# Nanobody variants against a FeoA-like protein

The target is a ferrous iron transporter FeoA-like domain-containing protein from Methanosarcinaceae.

Target sequence: MIAENSHLSLNPSLKTTTLSSMEPKKAGKISHLETKNTGILQKLIAMGILPGMPVTLLRRSPSYLFEVDQTRYAVDREIANHIYVSY

Starting nanobody, numbered sequentially rather than by an antibody scheme: QLQLVESGGGLVQAGGSLRLSCTASGFSKVMGWFRQGPGKEREFVASILWEIGFTYYADSVKGRFTISRDNAKNTLYLQMNSLKSEDTAVYYCAASRTLKLGLEPSPSNYDYWGKGTRVTVSS

Computed backbone of the complex, before any changes:
């Protein structure tokens, strides 16, 4: 991945999926947060889980353990389904 | 099914101010303003997450334009100050019923659109 300019163009080789479907131990970037539930969005924002941040899924069980910008989080599948990642 | 009606467009001198309004016939989760200048693609101006009040602006309008809402009137506003000739465009109100933080600038993420209101900035 080239880090010269993060806003220039879409890379057609990038794959976008939910955090819940992300392959463990792969590095990615949060592309967007998508939900009809305002409370979930507010929670993610308050946790510092934001578009553009680097993310790695560490394990899927017993909960989704992942790392965003050097901070580790554990969430259930409902929350993980609203976090979209590209890698 | 959601109807959006813009108003407040007109002719204004450079350096002047204008306030656009958009009245919605129902609720939405995100509302925003887009504009299309002569011979140009439709571009993002500003958005607001309705219930949270979180706003986002295109770089070209930051500090000059302010998006706001009146929940009681179900009305979105765009206060435009320090207008420039390059602000001349048809301004469109847009809405979505899905919260998509990080995708606000993309027109494809808005399901409902008004017919637009024309703003002309003269020298």
């Amino acid at each position: 991945m080239i880090a010269e300019n993060s806003h220039l163009s879409l890379n057609p080789s990038l794959k976008t999926t939910t955090l819940s479907s992300m392959e463990p131990k792969k590095a990615g970037k949060i592309s967007h947060l998508e939900t009809k539930n305002t409370g979930i969005l507010q929670k993610l924002i308050a946790m510092g889980i934001l578009p553009g941040m680097p993310v790695t899924l560490l394990r899927r069980s017993p909960s989704y353990l992942f790392e965003v910008d050097q901070t580790r989080y554990a969430v259930d599948r409902e929350i993980a389904n609203h976090i979209y990642v590209s890698y | 099914q959601l109807q959006l009606v813009e108003s407040g467009g007109g002719l204004v001198q450079a350096g002047g101010s204008l306030r656009l309004s958009c009245t919605a016939s129902g609720f939405s989760k995100v509302m925003g303003w887009f504009r299309q200048g002569p011979g140009k693609e439709r571009e993002f101006v500003a958005s607001i997450l309705w219930e949270i009040g979180f706003t986002y602006y295109a770089d070209s309008v930051k500090g000059r334009f302010t998006i706001s809402r009146d929940n009681a009137k179900n009305t979105l506003y765009l206060q435009m100050n320090s207008l420039k000739s390059e602000d001349t465009a048809v301004y469109y109100c847009a809405a979505s019923r899905t919260l998509k933080l990080g995708l606000e600038p993309s027109p494809s993420n808005y399901d409902y659109w008004g017919k637009g209101t024309r703003v002309t900035v003269s020298s």

Every structure and outcome here comes from computation, and nothing has been measured in a laboratory.

1. Q: What does swapping the binder's glutamate 51 to asparagine do? A: The variant is predicted to bind worse than the starting design. The swap removes a negative charge and shortens the side chain. Neither design has a reliable position on the target, so contacts cannot explain the difference.

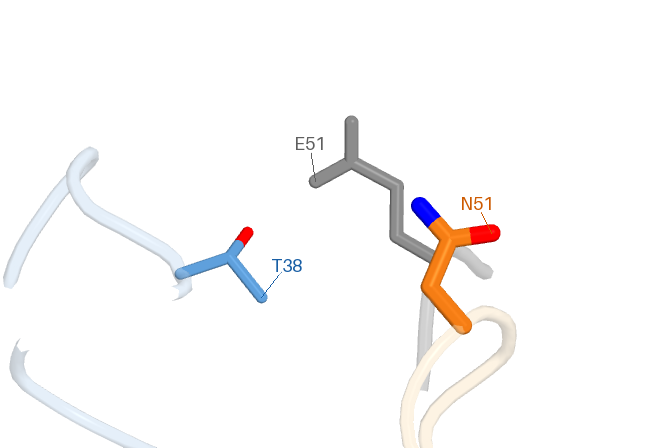
Glutamate 51 to asparagine beside target Thr38, with the old side chain gray, the new one orange and the target blue. These views use one predicted model apiece and draw its polar contacts as dashes; some don't hold up in repeat predictions, and the text doesn't count them.

2. Q: What about glutamate 51 to alanine, leucine 101 to glutamate and leucine 103 to isoleucine in the starting binder? A: Together they are predicted to weaken binding. One acid disappears and another replaces a hydrophobic side chain, but the binder's placement remains uncertain and no single swap can be blamed.

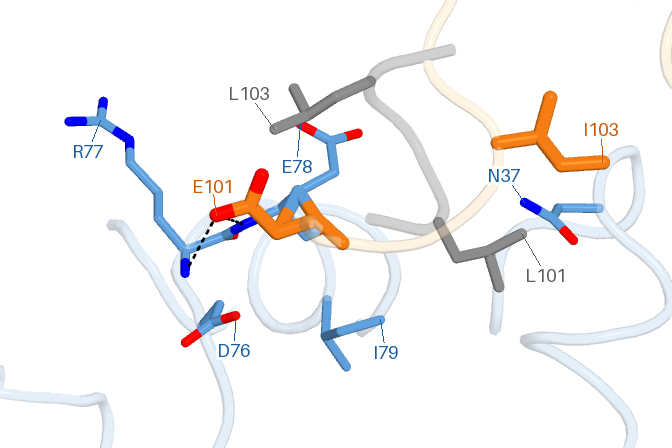
Leucine 101 to glutamate and leucine 103 to isoleucine near target Asn37, Asp76, Arg77 and Glu78, with the old binder overlaid on the new pose.

3. Q: How does the binder fare with isoleucine 52 to lysine, leucine 101 to isoleucine and leucine 103 to isoleucine? A: It is predicted to bind worse than the start. Lysine adds a positive charge, while the isoleucines move side-chain branching closer to the backbone. The modelled complex is too doubtful to show which matters.

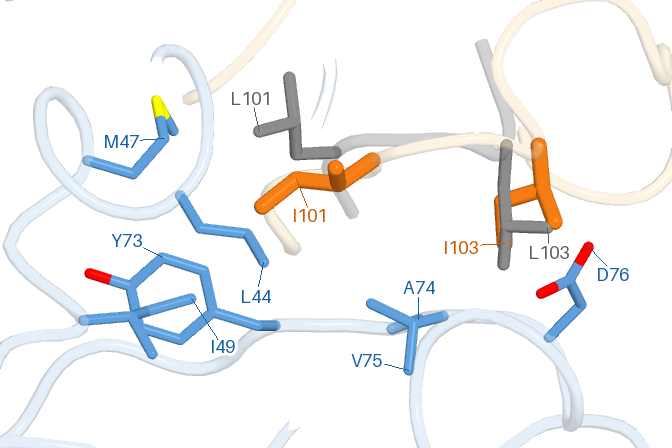
Leucine 101 to isoleucine and leucine 103 to isoleucine near target Leu44, Met47, Ile49 and Tyr73, with the old binder overlaid on the new pose.

4. Q: Suppose the binder takes leucine 99 to glycine, leucine 101 to alanine and leucine 103 to phenylalanine? A: These swaps are predicted to weaken binding relative to the start. Two leucines lose most or all of their side chains and the third becomes aromatic. No dependable structure ties these changes to the result.

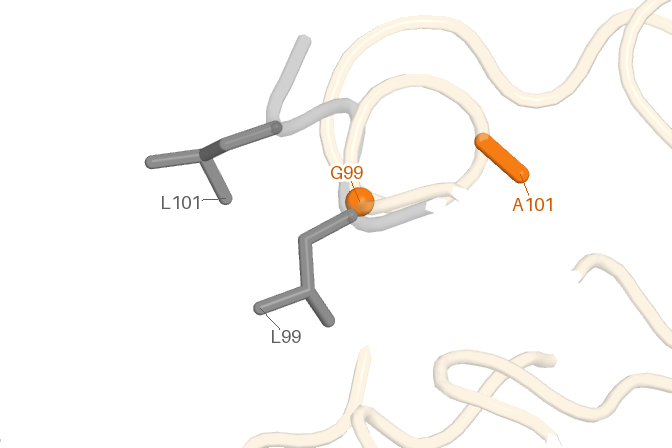
Leucine 101 to alanine and leucine 99 to glycine, with the old binder overlaid on the new pose and no target residue close enough to draw.

5. Q: What follows from leucine 49 to tyrosine, isoleucine 52 to valine and leucine 101 to threonine in the binder? A: This variant is predicted to bind worse than the start. Position 49 grows, 52 shrinks and 101 becomes smaller and more polar. Their effects cannot be separated, and where the binder sits is still unclear.

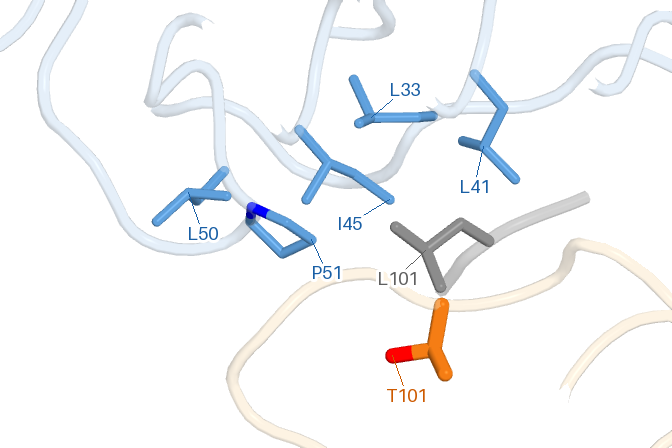
Leucine 101 to threonine among target Leu33, Leu41, Ile45, Leu50 and Pro51.

6. Q: What if the only swap is the binder's leucine 101 to valine? A: It is predicted to weaken binding compared with the start. Valine is also hydrophobic, but shorter and branched nearer the backbone. Size or shape may therefore matter here, although no trustworthy contacts support that inference.

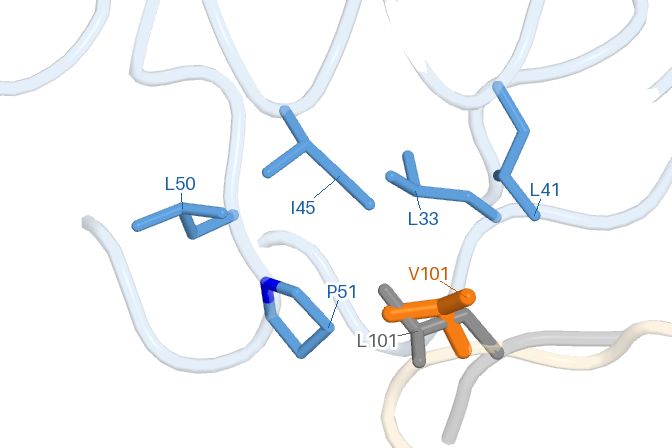
Leucine 101 to valine among target Leu33, Leu41, Ile45, Leu50 and Pro51.

7. Q: And the binder's leucine 99 to glycine on its own? A: The variant is predicted to bind worse than the start. Glycine offers no side chain for packing and makes a loop more flexible. Either could contribute, but the pose is too uncertain to tell.

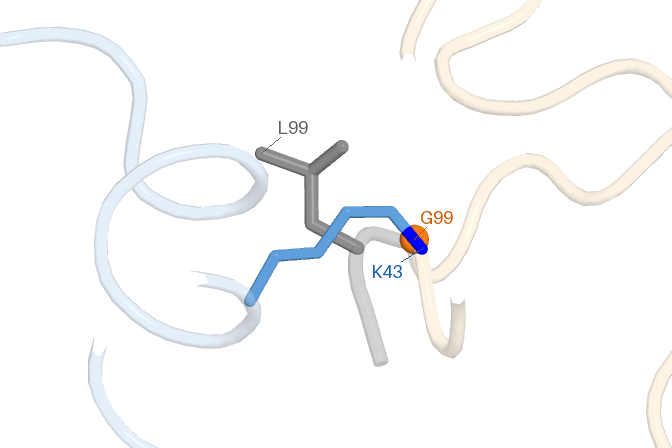
Leucine 99 to glycine near target Lys43, with the old binder overlaid on the new pose.

8. Q: How do leucine 101 to asparagine, glycine 102 to isoleucine and leucine 103 to phenylalanine affect the binder? A: They are predicted to weaken binding, leaving the start as the best design so far. Polarity, flexibility and bulk all change in one short stretch, with no reliable contacts to explain the outcome.

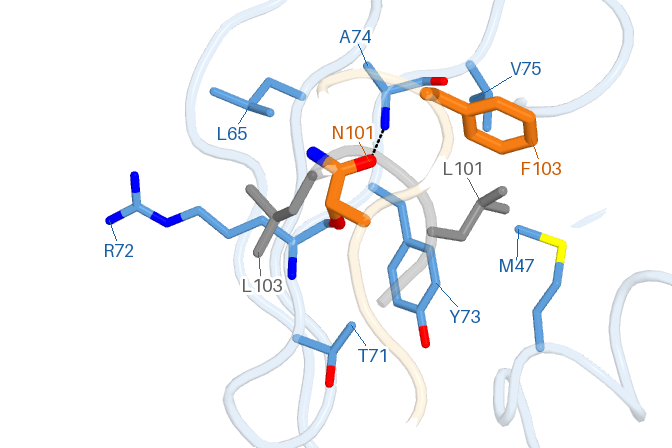
Leucine 101 to asparagine and leucine 103 to phenylalanine near target Met47, Leu65, Arg72 and Tyr73, with the old binder overlaid on the new pose.

9. Q: What happens with the binder's leucine 49 to isoleucine, leucine 99 to asparagine and lysine 100 to arginine? A: The variant is predicted to bind far better and becomes the best design so far, carrying all three swaps forward. Unlike the start, it settles into a well-defined pose. Binder Ile49 and Asn99 rest against Leu41 on a target helix. Asn99 also makes a backbone-to-backbone hydrogen bond with target Thr35, and hydrogen bonds further to that residue's backbone and to target Thr38. Binder Arg100 lies against His32 and Glu34 on a target strand, forming a hydrogen bond with the histidine and a salt bridge, a pairing of opposite charges, with the glutamate. Engaging both strand and helix plausibly anchors the loop, but this variant cannot assign credit to any one swap.

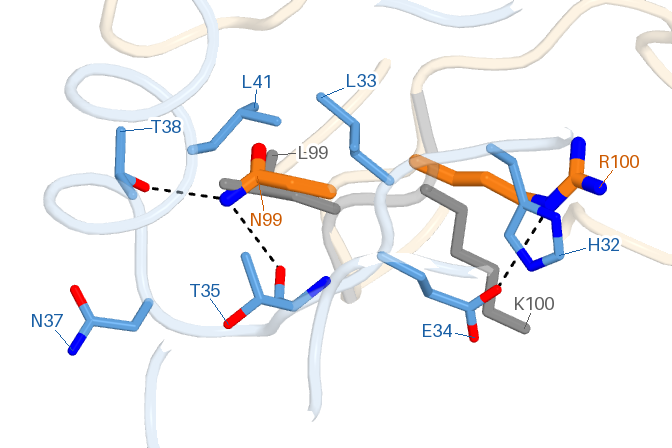
Leucine 99 to asparagine and lysine 100 to arginine beside target His32, Glu34, Thr35, Thr38 and Leu41.

10. Q: In this new binder, what is the effect of arginine 100 to lysine? A: The swap is predicted to weaken binding greatly, so Arg100 stays. Lysine still touches target Glu34 and keeps the salt bridge, but the hydrogen bond and packing with target His32 disappear, and the binder shifts. Positive charge alone seems insufficient. Arginine's broad, flat guanidinium group probably fits this strand better than lysine's small amino tip.

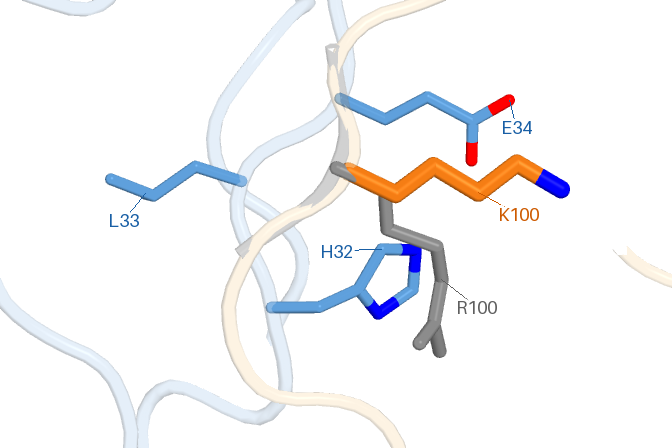
Arginine 100 to lysine beside target His32, Leu33 and Glu34.

11. Q: What does the same exchange do at another binder position, arginine 97 to lysine? A: This variant is predicted to bind better, and Lys97 joins the best design so far. Both the old and new residues only graze target Lys36, so the contacts do not explain the gain. The same conservative swap can have opposite effects a few residues apart.

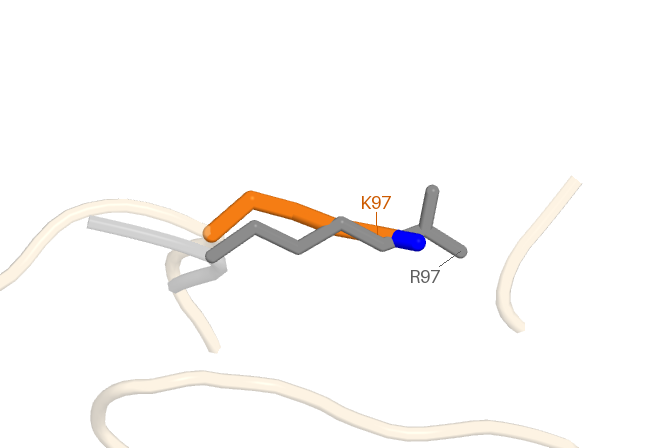
Arginine 97 to lysine, with no target residue close enough to draw.

12. Q: How does the binder respond to asparagine 99 to serine? A: It is predicted to bind far worse, and the swap is dropped. Serine retains the backbone pairing with target Thr35 and a hydrogen bond to target Thr38. It loses the additional bond to the Thr35 backbone and the contact with target Leu41, while binder Thr98 comes away from target Lys36. Serine may be too small to fill the space between strand and helix.

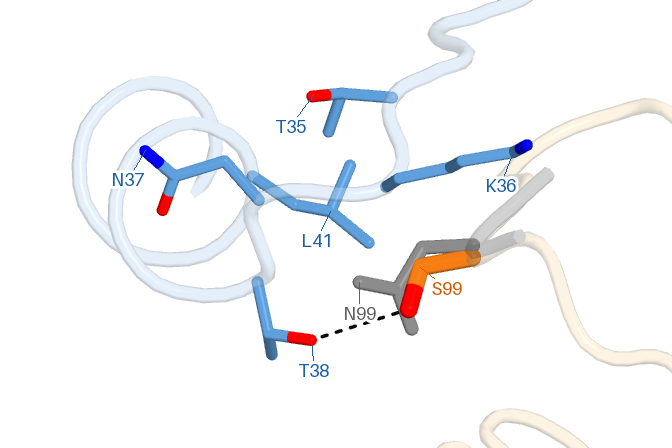
Asparagine 99 to serine near target Thr35, Lys36, Thr38 and Leu41.

13. Q: What comes of the binder's leucine 101 to tyrosine? A: The swap is predicted to weaken binding sharply, so Leu101 remains. Leucine nestles among target Leu33, Leu41, Ile45 and Pro51, a hydrophobic patch formed by strand, helix and loop. Tyrosine keeps the backbone hydrogen bond with Leu33 and still meets Ile45 and Pro51, but no longer packs against Leu33 or Leu41. Its rigid ring and polar tip probably suit this patch poorly. With valine also unfavorable in the starting design, the position appears to need a particular fit.

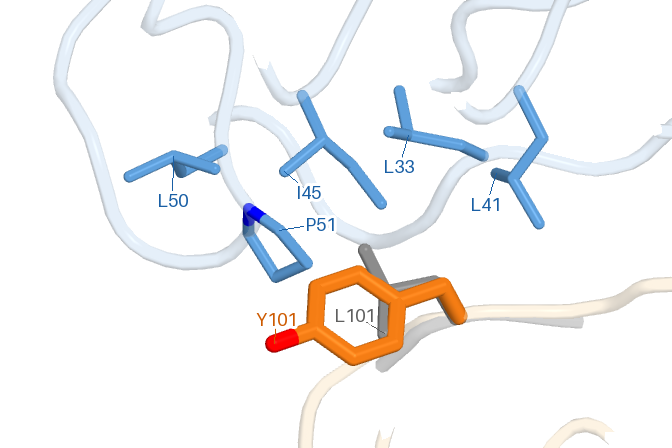
Leucine 101 to tyrosine among target Leu33, Leu41, Ile45, Leu50 and Pro51.

14. Q: What about leucine 103 to tyrosine, further along the binder's loop? A: The variant is predicted to bind far worse than the best design so far and is set aside. Leu103 leans on target His32, whereas the tyrosine variant cannot be placed reliably at all. The larger ring might crowd the strand, but there are no dependable new contacts to check this against.

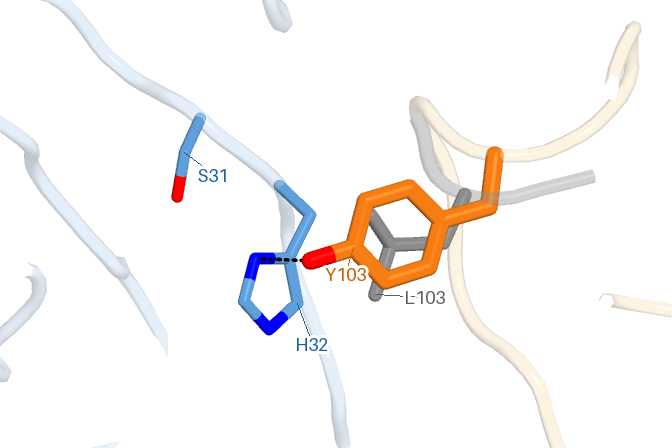
Leucine 103 to tyrosine beside target Ser31 and His32.

15. Q: What if the binder takes asparagine 99 to leucine, the residue it started with? A: It is predicted to bind far worse, so the swap is not kept. Leucine preserves the backbone pairing with target Thr35 and packs against target Thr38 and Leu41, but lacks asparagine's other hydrogen bonds. Neighboring binder Thr98 also loses its packing with target Thr35 and Lys36. Leucine's shape may seat this part of the loop poorly, though the contacts do not establish which loss matters.

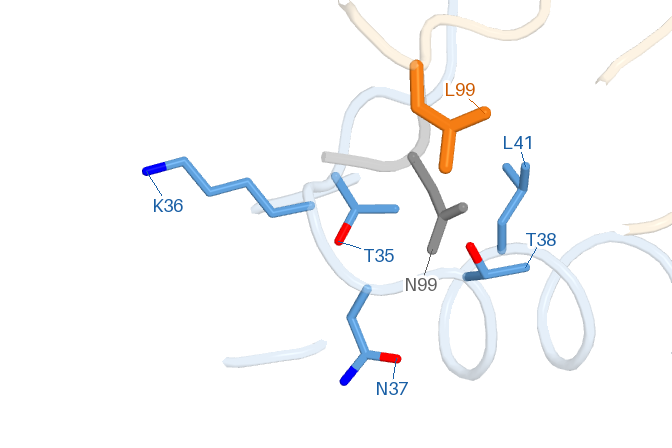
Asparagine 99 to leucine near target Thr35, Lys36, Thr38 and Leu41.

16. Q: And the binder's asparagine 99 to isoleucine? A: This swap is predicted to strengthen binding, and Ile99 enters the best design so far. Like leucine, it keeps the backbone pairing with target Thr35, sits against target Thr38 and Leu41, and gives up asparagine's other hydrogen bonds, which thus appear dispensable. Binder Thr98 again loses its packing with target Thr35. Such similar contacts do not explain why the two isomers fare so differently. One possibility is that isoleucine, branched next to the backbone, favors the extended conformation needed to pair with a strand.

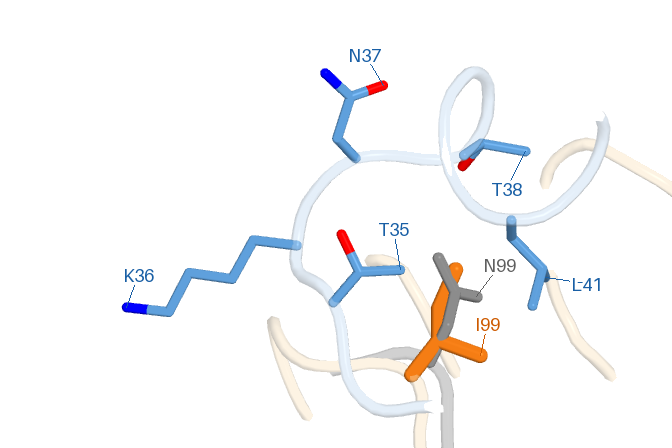
Asparagine 99 to isoleucine near target Thr35, Lys36, Thr38 and Leu41.

17. Q: How do lysine 97 to glutamate, threonine 98 to asparagine and leucine 101 to valine work together in the binder? A: The variant is predicted to bind worse than the best design so far, and none of its swaps is kept. Position 97 goes from brushing target Lys36 to brushing Thr35 as well. Where Thr98 simply rests on target Glu34, Asn98 adds a hydrogen bond to it and packing with target Lys36. Val101 keeps the backbone bond with target Leu33 and touches target Leu41 and Pro51, but loses leucine's packing with Leu33 and Ile45. A less well filled patch would agree with the earlier valine variant, although the other swaps may share responsibility.

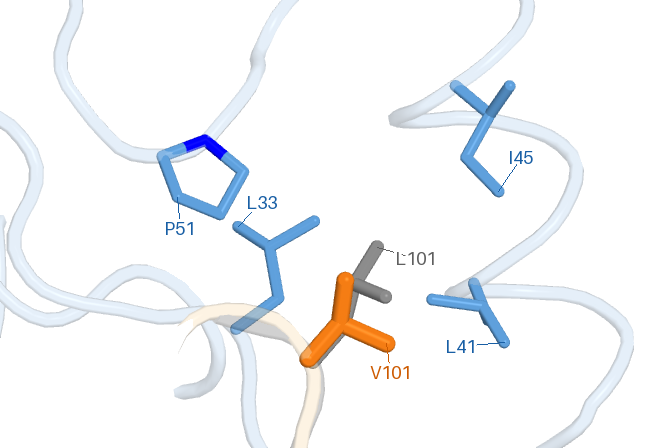
Leucine 101 to valine among target Leu33, Leu41, Ile45 and Pro51.

18. Q: What does the binder's isoleucine 52 to serine do? A: It is predicted to weaken binding greatly, so Ile52 stays. Isoleucine lies against Gln42 on the target helix, while serine finds no lasting contact. The binder shifts, its Glu51 loses packing with target Thr38, and its Ile99 leaves target Leu41. Ile52 may brace the binder against the helix, since even a polar residue such as glutamine offers a carbon stem to pack against.

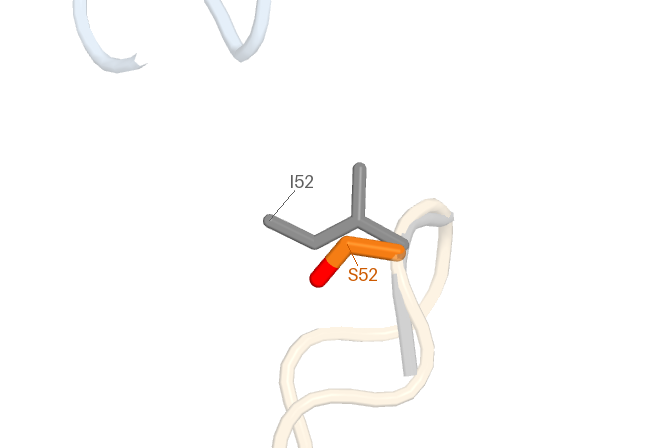
Isoleucine 52 to serine, with the old binder overlaid on the new pose and no target residue close enough to draw.

The best design overall is variant 16, which is predicted to bind far better than the start and has a confidently modelled interface. Relative to the start, it carries leucine 49 to isoleucine, arginine 97 to lysine, leucine 99 to isoleucine and lysine 100 to arginine.

Final sequence: QLQLVESGGGLVQAGGSLRLSCTASGFSKVMGWFRQGPGKEREFVASIIWEIGFTYYADSVKGRFTISRDNAKNTLYLQMNSLKSEDTAVYYCAASKTIRLGLEPSPSNYDYWGKGTRVTVSS

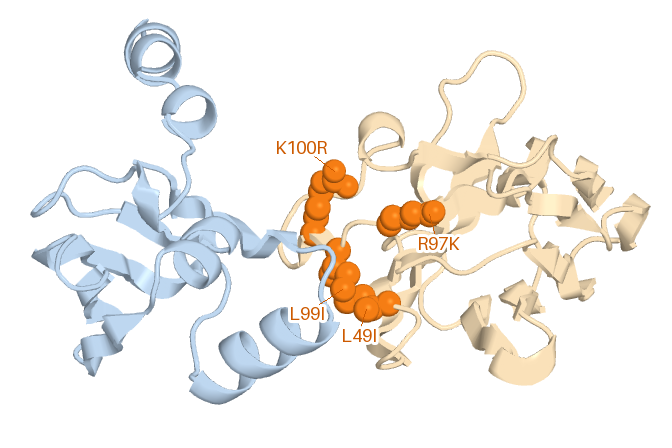
The whole final complex, with the target pale blue, the binder pale orange and side chains that differ from the start as orange spheres.

The predictions favor a binder whose loop pairs with the target's strand while laying hydrophobic side chains against the nearby helix. Binder positions 99 and 101 do both, making backbone hydrogen bonds with target Thr35 and Leu33 respectively. At 99, isoleucine against target Thr38 and Leu41 is preferred, followed by asparagine. At 101, leucine best suits the patch of target Leu33, Leu41, Ile45 and Pro51. Between them, arginine is favored at 100, where it forms a salt bridge with target Glu34, although its earlier contacts with target His32 are not seen in the final model.

Around this core, binder Leu103 meets target His32, and binder Thr98 meets target Glu34. Along the helix, binder Glu51 hydrogen bonds to target Thr38, while binder Ile52 and Phe54 rest on target Gln42 and Ile45 respectively. Lysine is preferred over arginine at 97 for no evident structural reason. Phe54 is never varied and positions 49 and 98 never change alone, so their needs remain open.

The predictions argue against serine at 52, serine or leucine at 99, lysine at 100, valine or tyrosine at 101, and tyrosine at 103. At the center of this interface they favor specific side-chain shapes, and matching charge or hydrophobicity alone is not enough.